A nanobody against a putative ether degradation protein

The site on this putative ethyl tert-butyl ether degradation protein from Xylariales posed a mixed chemical problem. Its helices offered mostly small or nonpolar side chains, while a neighboring strand and loop presented methionine, tryptophan, arginine and exposed backbone. A binder had to cover the greasy surface without stranding the polar groups.

Target sequence: MSATPRTTISISYPQGTKFDMDYYLTKHMPLARAKWAQYGLKGCKVVQYGGADGAPYSVQSLLDFDSAEGWTRAVASPEAQDVMADVANFADKRPSMWVGGTVKEESC

Starting nanobody: QVQLVESGGGLVQAGGSLRLSCAASGFKDTISVYHWYRQAPGKEREWVAAIFTDGGYTHYADSVKGRFTISRDNAKNTVYLQMNSLKPEDTAVYYCNVFIFHRDGPFNQYWGQGTQVTVSA

Here is the predicted structure of the unmutated complex.
Amino acid sequence: MSATPRTTISISYPQGTKFDMDYYLTKHMPLARAKWAQYGLKGCKVVQYGGADGAPYSVQSLLDFDSAEGWTRAVASPEAQDVMADVANFADKRPSMWVGGTVKEESC
Amino acid sequence: QVQLVESGGGLVQAGGSLRLSCAASGFKDTISVYHWYRQAPGKEREWVAAIFTDGGYTHYADSVKGRFTISRDNAKNTVYLQMNSLKPEDTAVYYCNVFIFHRDGPFNQYWGQGTQVTVSA
């Protein structure tokens, strides 16, 4: 049995988004975890960038899925509506989303 | 500019079949997930089925599994819901929904207007 590729989902909100970070951390991310853990969501990292540095995004989340299949099941699930609909409660712009195979994760 | 147009609803006797269509336009070169939802009078909207266009992965609500089939015609950019062995409890307005993932732009979701399915006893 070959290993299924670990998968990272990048969700990025453009600079200038009116973004409610408290809601995101205390309501939205727990909602996403509750709905998608069954599909292999293992964790997330939330990053906030300064606007003075010219970064194209002000907030970025990296979602860690066990596999590409897990991510596919998550977005094709009934629970996806709940997670995606909640975005309007904390952001006034839609995020960009990228799907990548995780090549290495290392603690130093 | 994104449009979803559902068709194929109507009146049918219990045990019969219908095929719903969801014709999509106004977007290009995307990874998309289509969903069918339904809403019966006085009830909350209920998820029915989904198809992931890039891999053909499908998923169904337990209440329709084995009776309904979701499929896609890539050339026509159209998603179908084949509904067999229909029951009166399948009576609802059926809605098409799509999540669109852009490599270089925002993702979003879109809804169609709905199509009525009525199953007589």

All structures and binding outcomes here came from computational prediction, and none was measured experimentally. Residues are numbered sequentially along each chain, without an antibody numbering scheme. Each variant was built on and compared with the best design so far, called the working design.

1. F99S and P106A changed the binder's CDR3, where Phe99 had packed against target Ala80 and Met84, and Pro106 against target Arg94. Predicted affinity fell, and no reliable pose emerged. Losing the aromatic cover over the helix, the proline's rigidity, or both may have been responsible.

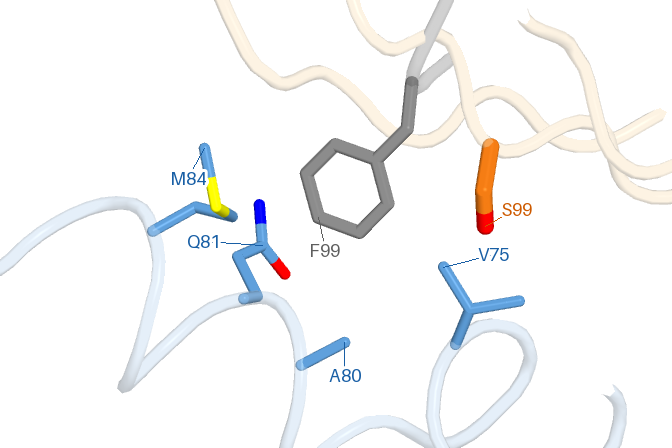
F99S near target Val75, Ala80, Gln81 and Met84, with the old side chain gray, the new one orange and target residues blue. In every panel, a dashed line is a polar contact in that particular model; only those that persist from model to model count as bonds in the text.

2. D104V and F107L also lay in CDR3. Asp104 had grazed target Trp98, while Phe107 had rested on target Met84, Pro95 and Met97 and formed a backbone hydrogen bond with Pro95. The variant was a poorer predicted binder, with an uncertain pose. Leucine may have filled the space between the methionines less well than a flat ring, though its effect was not isolated.

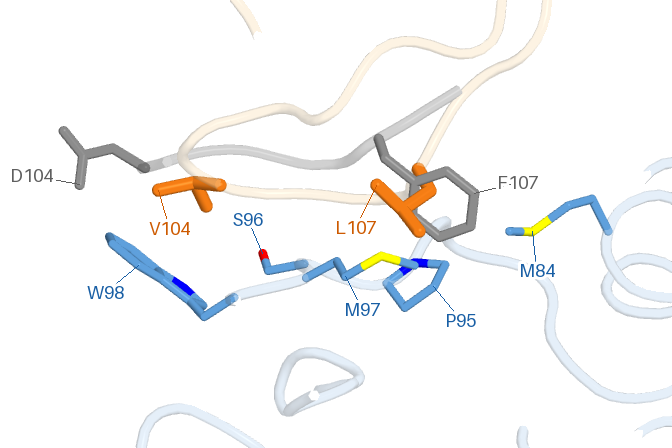
F107L and D104V, overlaid on the earlier pose, near target Met84, Pro95, Met97 and Trp98.

3. V33I enlarged a CDR1 residue touching target Val75 and Ala76, and Y57S removed a CDR2 ring lying across target Thr72, Arg73 and Ala76. The pair was predicted to be deleterious. No dependable pose was found, but serine probably could not cover the helix as tyrosine had, and isoleucine may have crowded it.

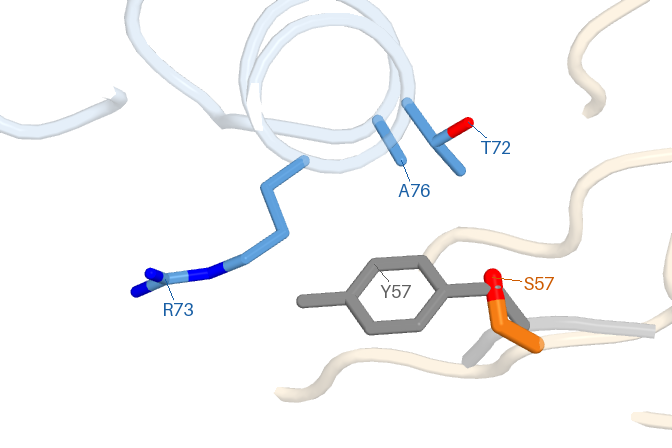
Y57S, overlaid on the earlier pose, beside target Thr72, Arg73 and Ala76.

4. F52V shrank a CDR2 residue that contacted target Thr72 and Val75, and Q109L replaced a CDR3 residue that brushed target Gln81 and Ala85. Predicted affinity rose, and this became the working design. Val52 kept the Thr72 contact, and Leu109 lightly touched Gln81 and target Arg94. Binder Asn97 gained a hydrogen bond to Gln81, while binder Asn108 lost its packing on Arg94. Less bulk at position 52 may have let the binder settle differently, but neither mutation was tested alone.

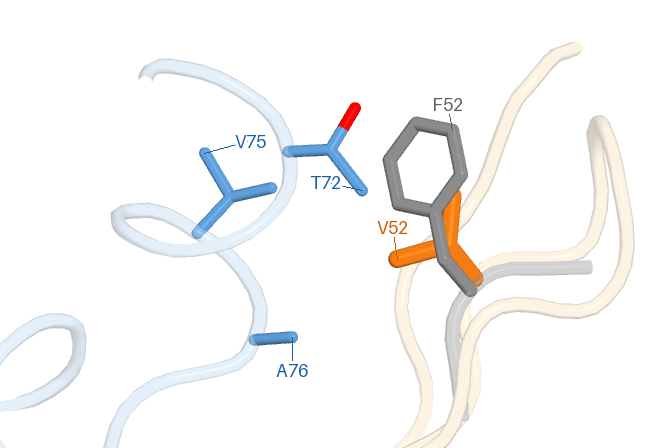
F52V beside target Thr72, Val75 and Ala76.

5. Y57I and F107L put aliphatic side chains in place of the ring on the target's Thr72–Ala76 stretch and the ring on its Met84, Pro95 and Met97. The variant was predicted to bind much more weakly and could not be placed with confidence. Hydrophobicity alone was apparently insufficient in at least one of these positions.

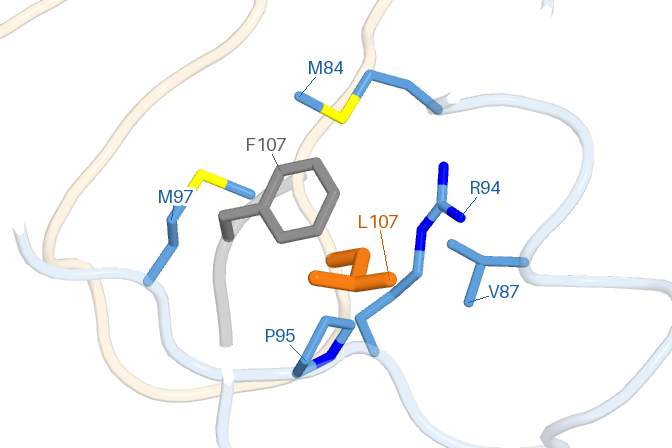
F107L, overlaid on the earlier pose, near target Met84, Arg94, Pro95 and Met97.

6. Y57N made the residue covering target Thr72, Arg73 and Ala76 small and polar, and G105K added a long, charged side chain where CDR3 had skimmed target Ser96. Predicted affinity decreased sharply, leaving no trustworthy pose. Asparagine offered little packing surface, and the loop may also have needed glycine's flexibility.

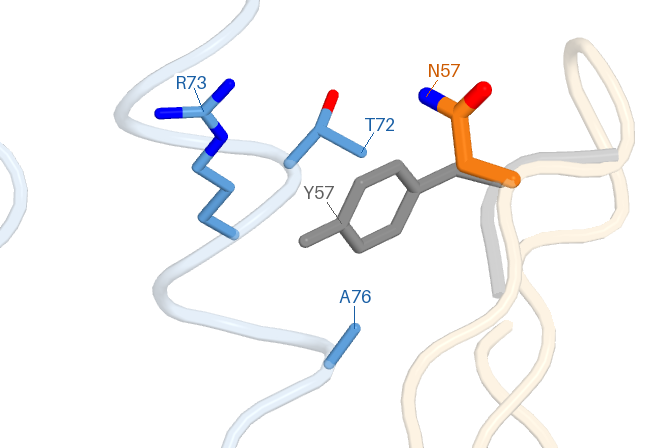
Y57N, overlaid on the earlier pose, next to target Thr72, Arg73 and Ala76.

7. H102D and R103S altered CDR3 along the target strand, where His102 had packed on Trp98 and Val99, and Arg103 had only grazed Trp98. The pair was predicted to be neutral and was not kept. Asp102 still touched Trp98 and hydrogen-bonded to the backbone of target Met97 and Val99, while the Ser103 backbone bonded to Trp98. The new bonds may merely have repaid the cost of displacing water.

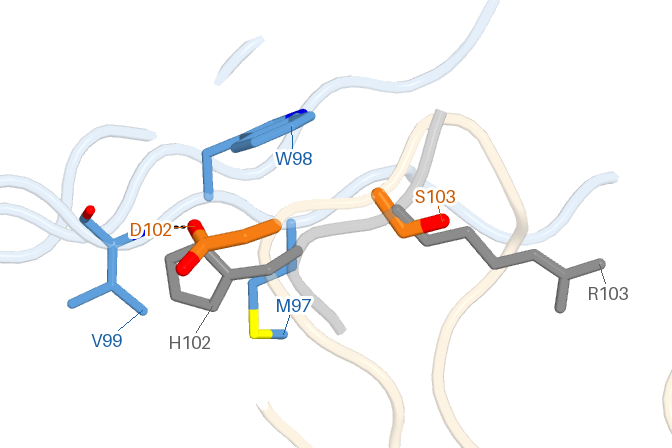
H102D and R103S along target Met97, Trp98 and Val99.

8. Y57W enlarged the ring on target Thr72, Arg73 and Ala76, while F107I put a branched side chain in place of the ring contacting target Met84, Pro95 and Met97. The result was a far poorer predicted binder with no credible pose. Either tryptophan did not fit at position 57, or it could not offset the loss of Phe107.

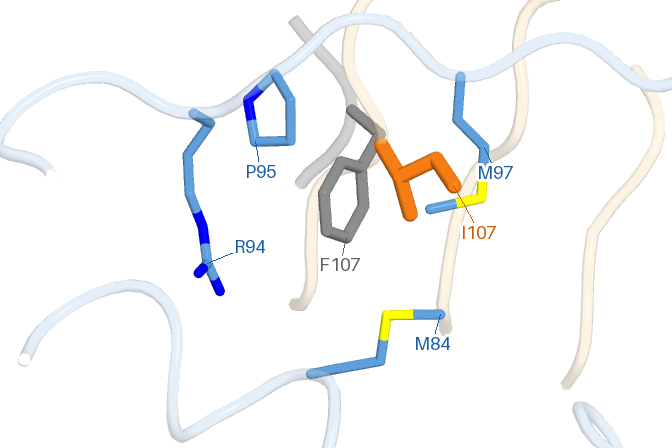
F107I, overlaid on the earlier pose, near target Met84, Arg94, Pro95 and Met97.

9. N97R lengthened the CDR3 residue hydrogen-bonded to target Gln81, and F107W expanded the ring on target Met84, Pro95 and Met97. Predicted affinity decreased. Arg97 retained the hydrogen bond, Trp107 kept the phenylalanine's contacts and reached target Arg94, and the binder's Arg103 backbone bonded to target Trp98. However, binder Phe99 lost its contact with target Ala80, suggesting that the added bulk disturbed nearby packing.

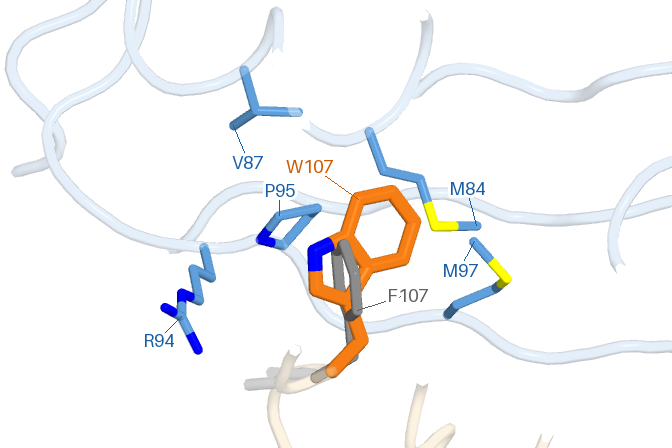
F107W among target Met84, Val87, Arg94, Pro95 and Met97.

10. Y57R introduced a positive charge where tyrosine had lain on target Thr72, Arg73 and Ala76, and L109I reshaped a side chain in slight contact with target Gln81 and Arg94. Predicted affinity fell steeply, and the pose was unreliable. Repulsion from Arg73 was possible, but loss of the tyrosine better fitted the pattern, since every variant replacing it had fared poorly.

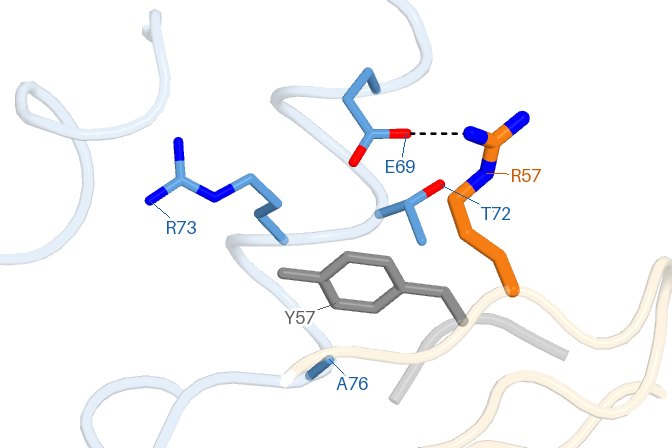
Y57R near target Glu69, Thr72, Arg73 and Ala76.

11. F107P and L109P placed prolines in CDR3, where Phe107 had engaged target Met84, Pro95 and Met97, and Leu109 had brushed target Gln81 and Arg94. This variant was predicted to bind more weakly. Pro107 moved onto target Val87 and Ala88, and Pro109 onto target Ala85. Binder Tyr57 gained a hydrogen bond to target Arg73, the binder's Pro106 backbone bonded to Arg94, and binder His102 packed on Met97. These gains apparently did not replace the aromatic packing and the backbone bond to Pro95.

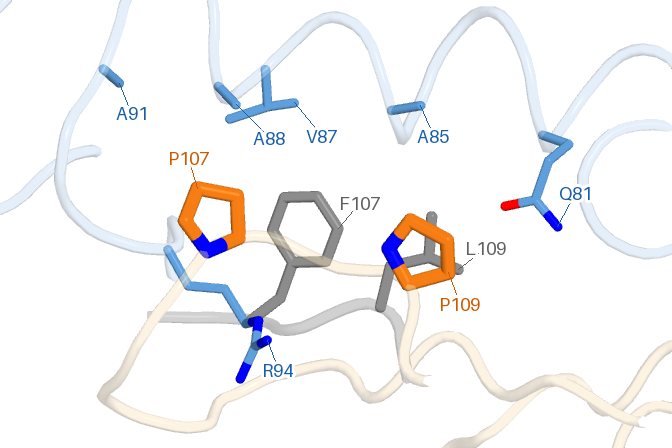
F107P and L109P near target Ala85, Val87 and Ala88, with the old binder overlaid on the new pose.

12. Y34V changed a CDR1 residue that had no persistent contact with the target. The mutation was predicted to be beneficial and entered the working design. Val34 also stayed clear of the target, but binder Leu109 now packed on target Met84, and binder Arg103 replaced His102 against target Trp98. The effect was presumably indirect, perhaps through the way position 34 supported the loops.

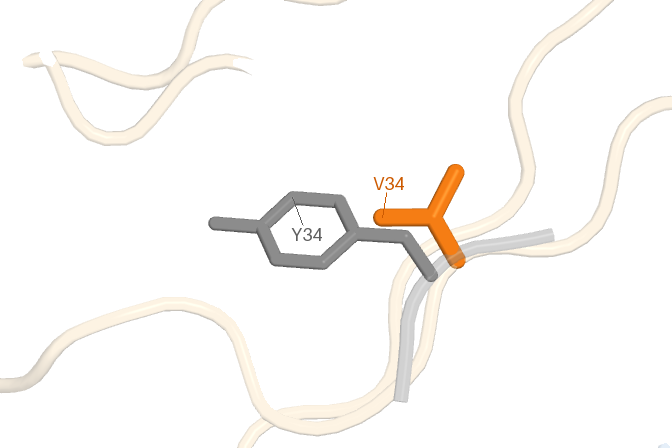
Y34V, with no target residue close enough to be drawn.

13. P106L and N108S changed the CDR3 residues flanking Phe107, of which Pro106 had packed on target Arg94 and Asn108 had scarcely reached it. The variant was predicted to bind more tightly and became the working design. Leu106 preserved the packing, and Ser108 hydrogen-bonded to Arg94. Binder Gly105 formed a backbone bond with target Met97, and framework Trp47 gained contact with target Ser77, although binder Arg103 slipped away from target Trp98. Removing proline may have eased backbone pairing, while serine suited the arginine's polar groups.

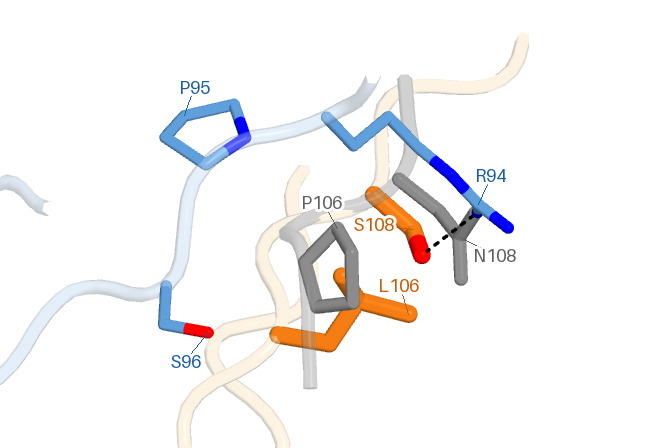
P106L and N108S beside target Arg94, Pro95 and Ser96.

14. T53V changed a CDR2 residue with no lasting target contact, and R103A shortened a CDR3 residue at the fringe of target Trp98. Predicted affinity was essentially unchanged, so the working design stood. Val53 remained off the target and Ala103 still grazed Trp98, suggesting that neither side chain contributed much.

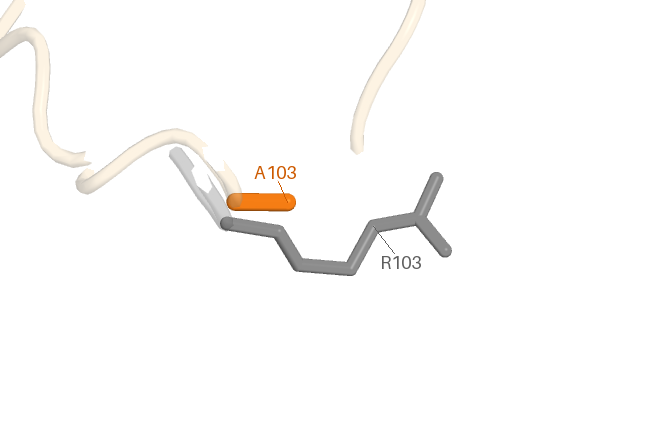
R103A, with no target residue within drawing range.

15. L106V trimmed the CDR3 side chain resting on target Arg94. Predicted affinity held about level, and leucine was retained. Valine made the same contact, so a smaller nonpolar group seemed sufficient there.

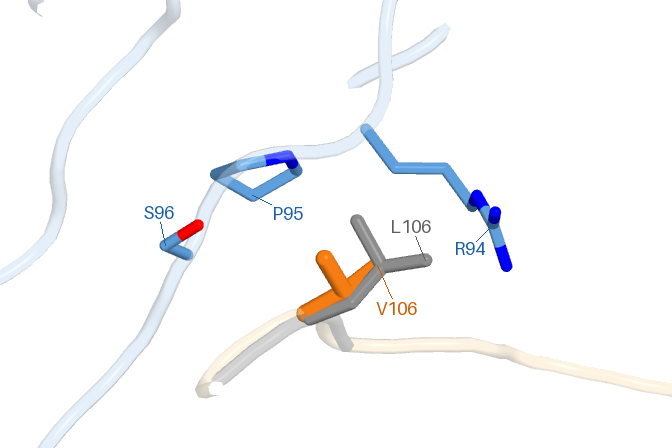
L106V next to target Arg94, Pro95 and Ser96.

16. I31N in CDR1 and G55I in CDR2 replaced residues that had no consistent target contact. Predicted affinity increased, and both mutations were kept. Asn31 remained away from the target, while Ile55 just reached target Thr72. Binder Val33 gained packing on target Ala76, and binder Phe101 lost it on target Met84. These small shifts did not clearly explain the gain.

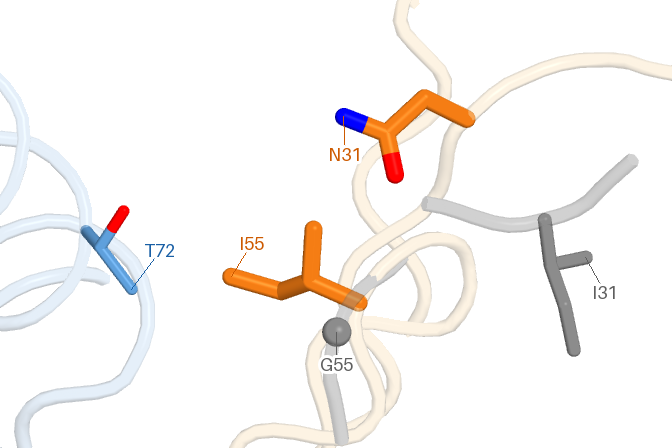
G55I and I31N, shown with target Thr72.

Variant 16 was the best design overall, carrying I31N, Y34V, F52V, G55I, P106L, N108S and Q109L. It was a far better predicted binder than the starting nanobody, and its interface was modelled with confidence.

Final nanobody: QVQLVESGGGLVQAGGSLRLSCAASGFKDTNSVVHWYRQAPGKEREWVAAIVTDIGYTHYADSVKGRFTISRDNAKNTVYLQMNSLKPEDTAVYYCNVFIFHRDGLFSLYWGQGTQVTVSA

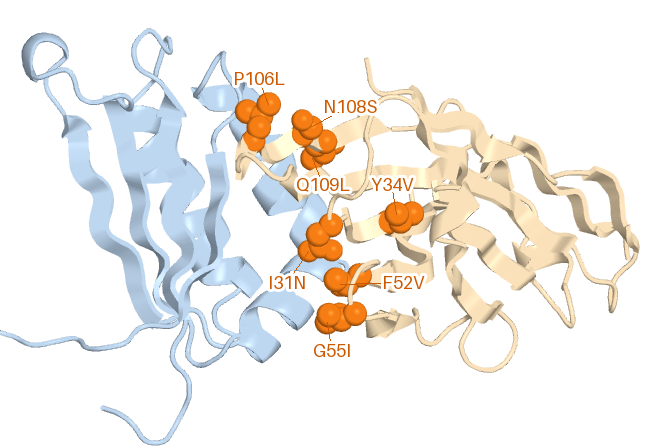
The final complex, with the target pale blue, the binder pale orange and side chains that differ from the start as orange spheres.

On the target's Thr72–Pro78 stretch, the predictions favored binder Tyr57 across Thr72, Arg73 and Ala76, with small Val33 and Ala50 against Ala76. Binder His35 hydrogen-bonded to the Val75 backbone, and framework Trp47 covered Ser77 and Pro78.

Around the target's methionines, they favored nonpolar CDR3 side chains: Phe99 on Ala80 and Met84, Phe101 on Trp71 and Met97, Phe107 on both Met84 and Met97, and Leu109 on Met84 and Ala85. Framework Tyr37 and Trp111 packed on target Gln81. Binder Gly105 and Phe107 paired with the backbone of target Met97 and Pro95, while target Arg94 suited leucine or valine at binder position 106 and a small hydrogen-bonding residue at 108.

The predictions argued against replacing binder Tyr57 or Phe107, even with tryptophan, and against shrinking Phe99, although each such change came with a second mutation. Binder position 103 tolerated small side chains, and extra hydrogen bonds did not by themselves ensure higher predicted affinity. Overall, the predictions favored keeping these aromatic contacts and adjusting the residues around and behind them.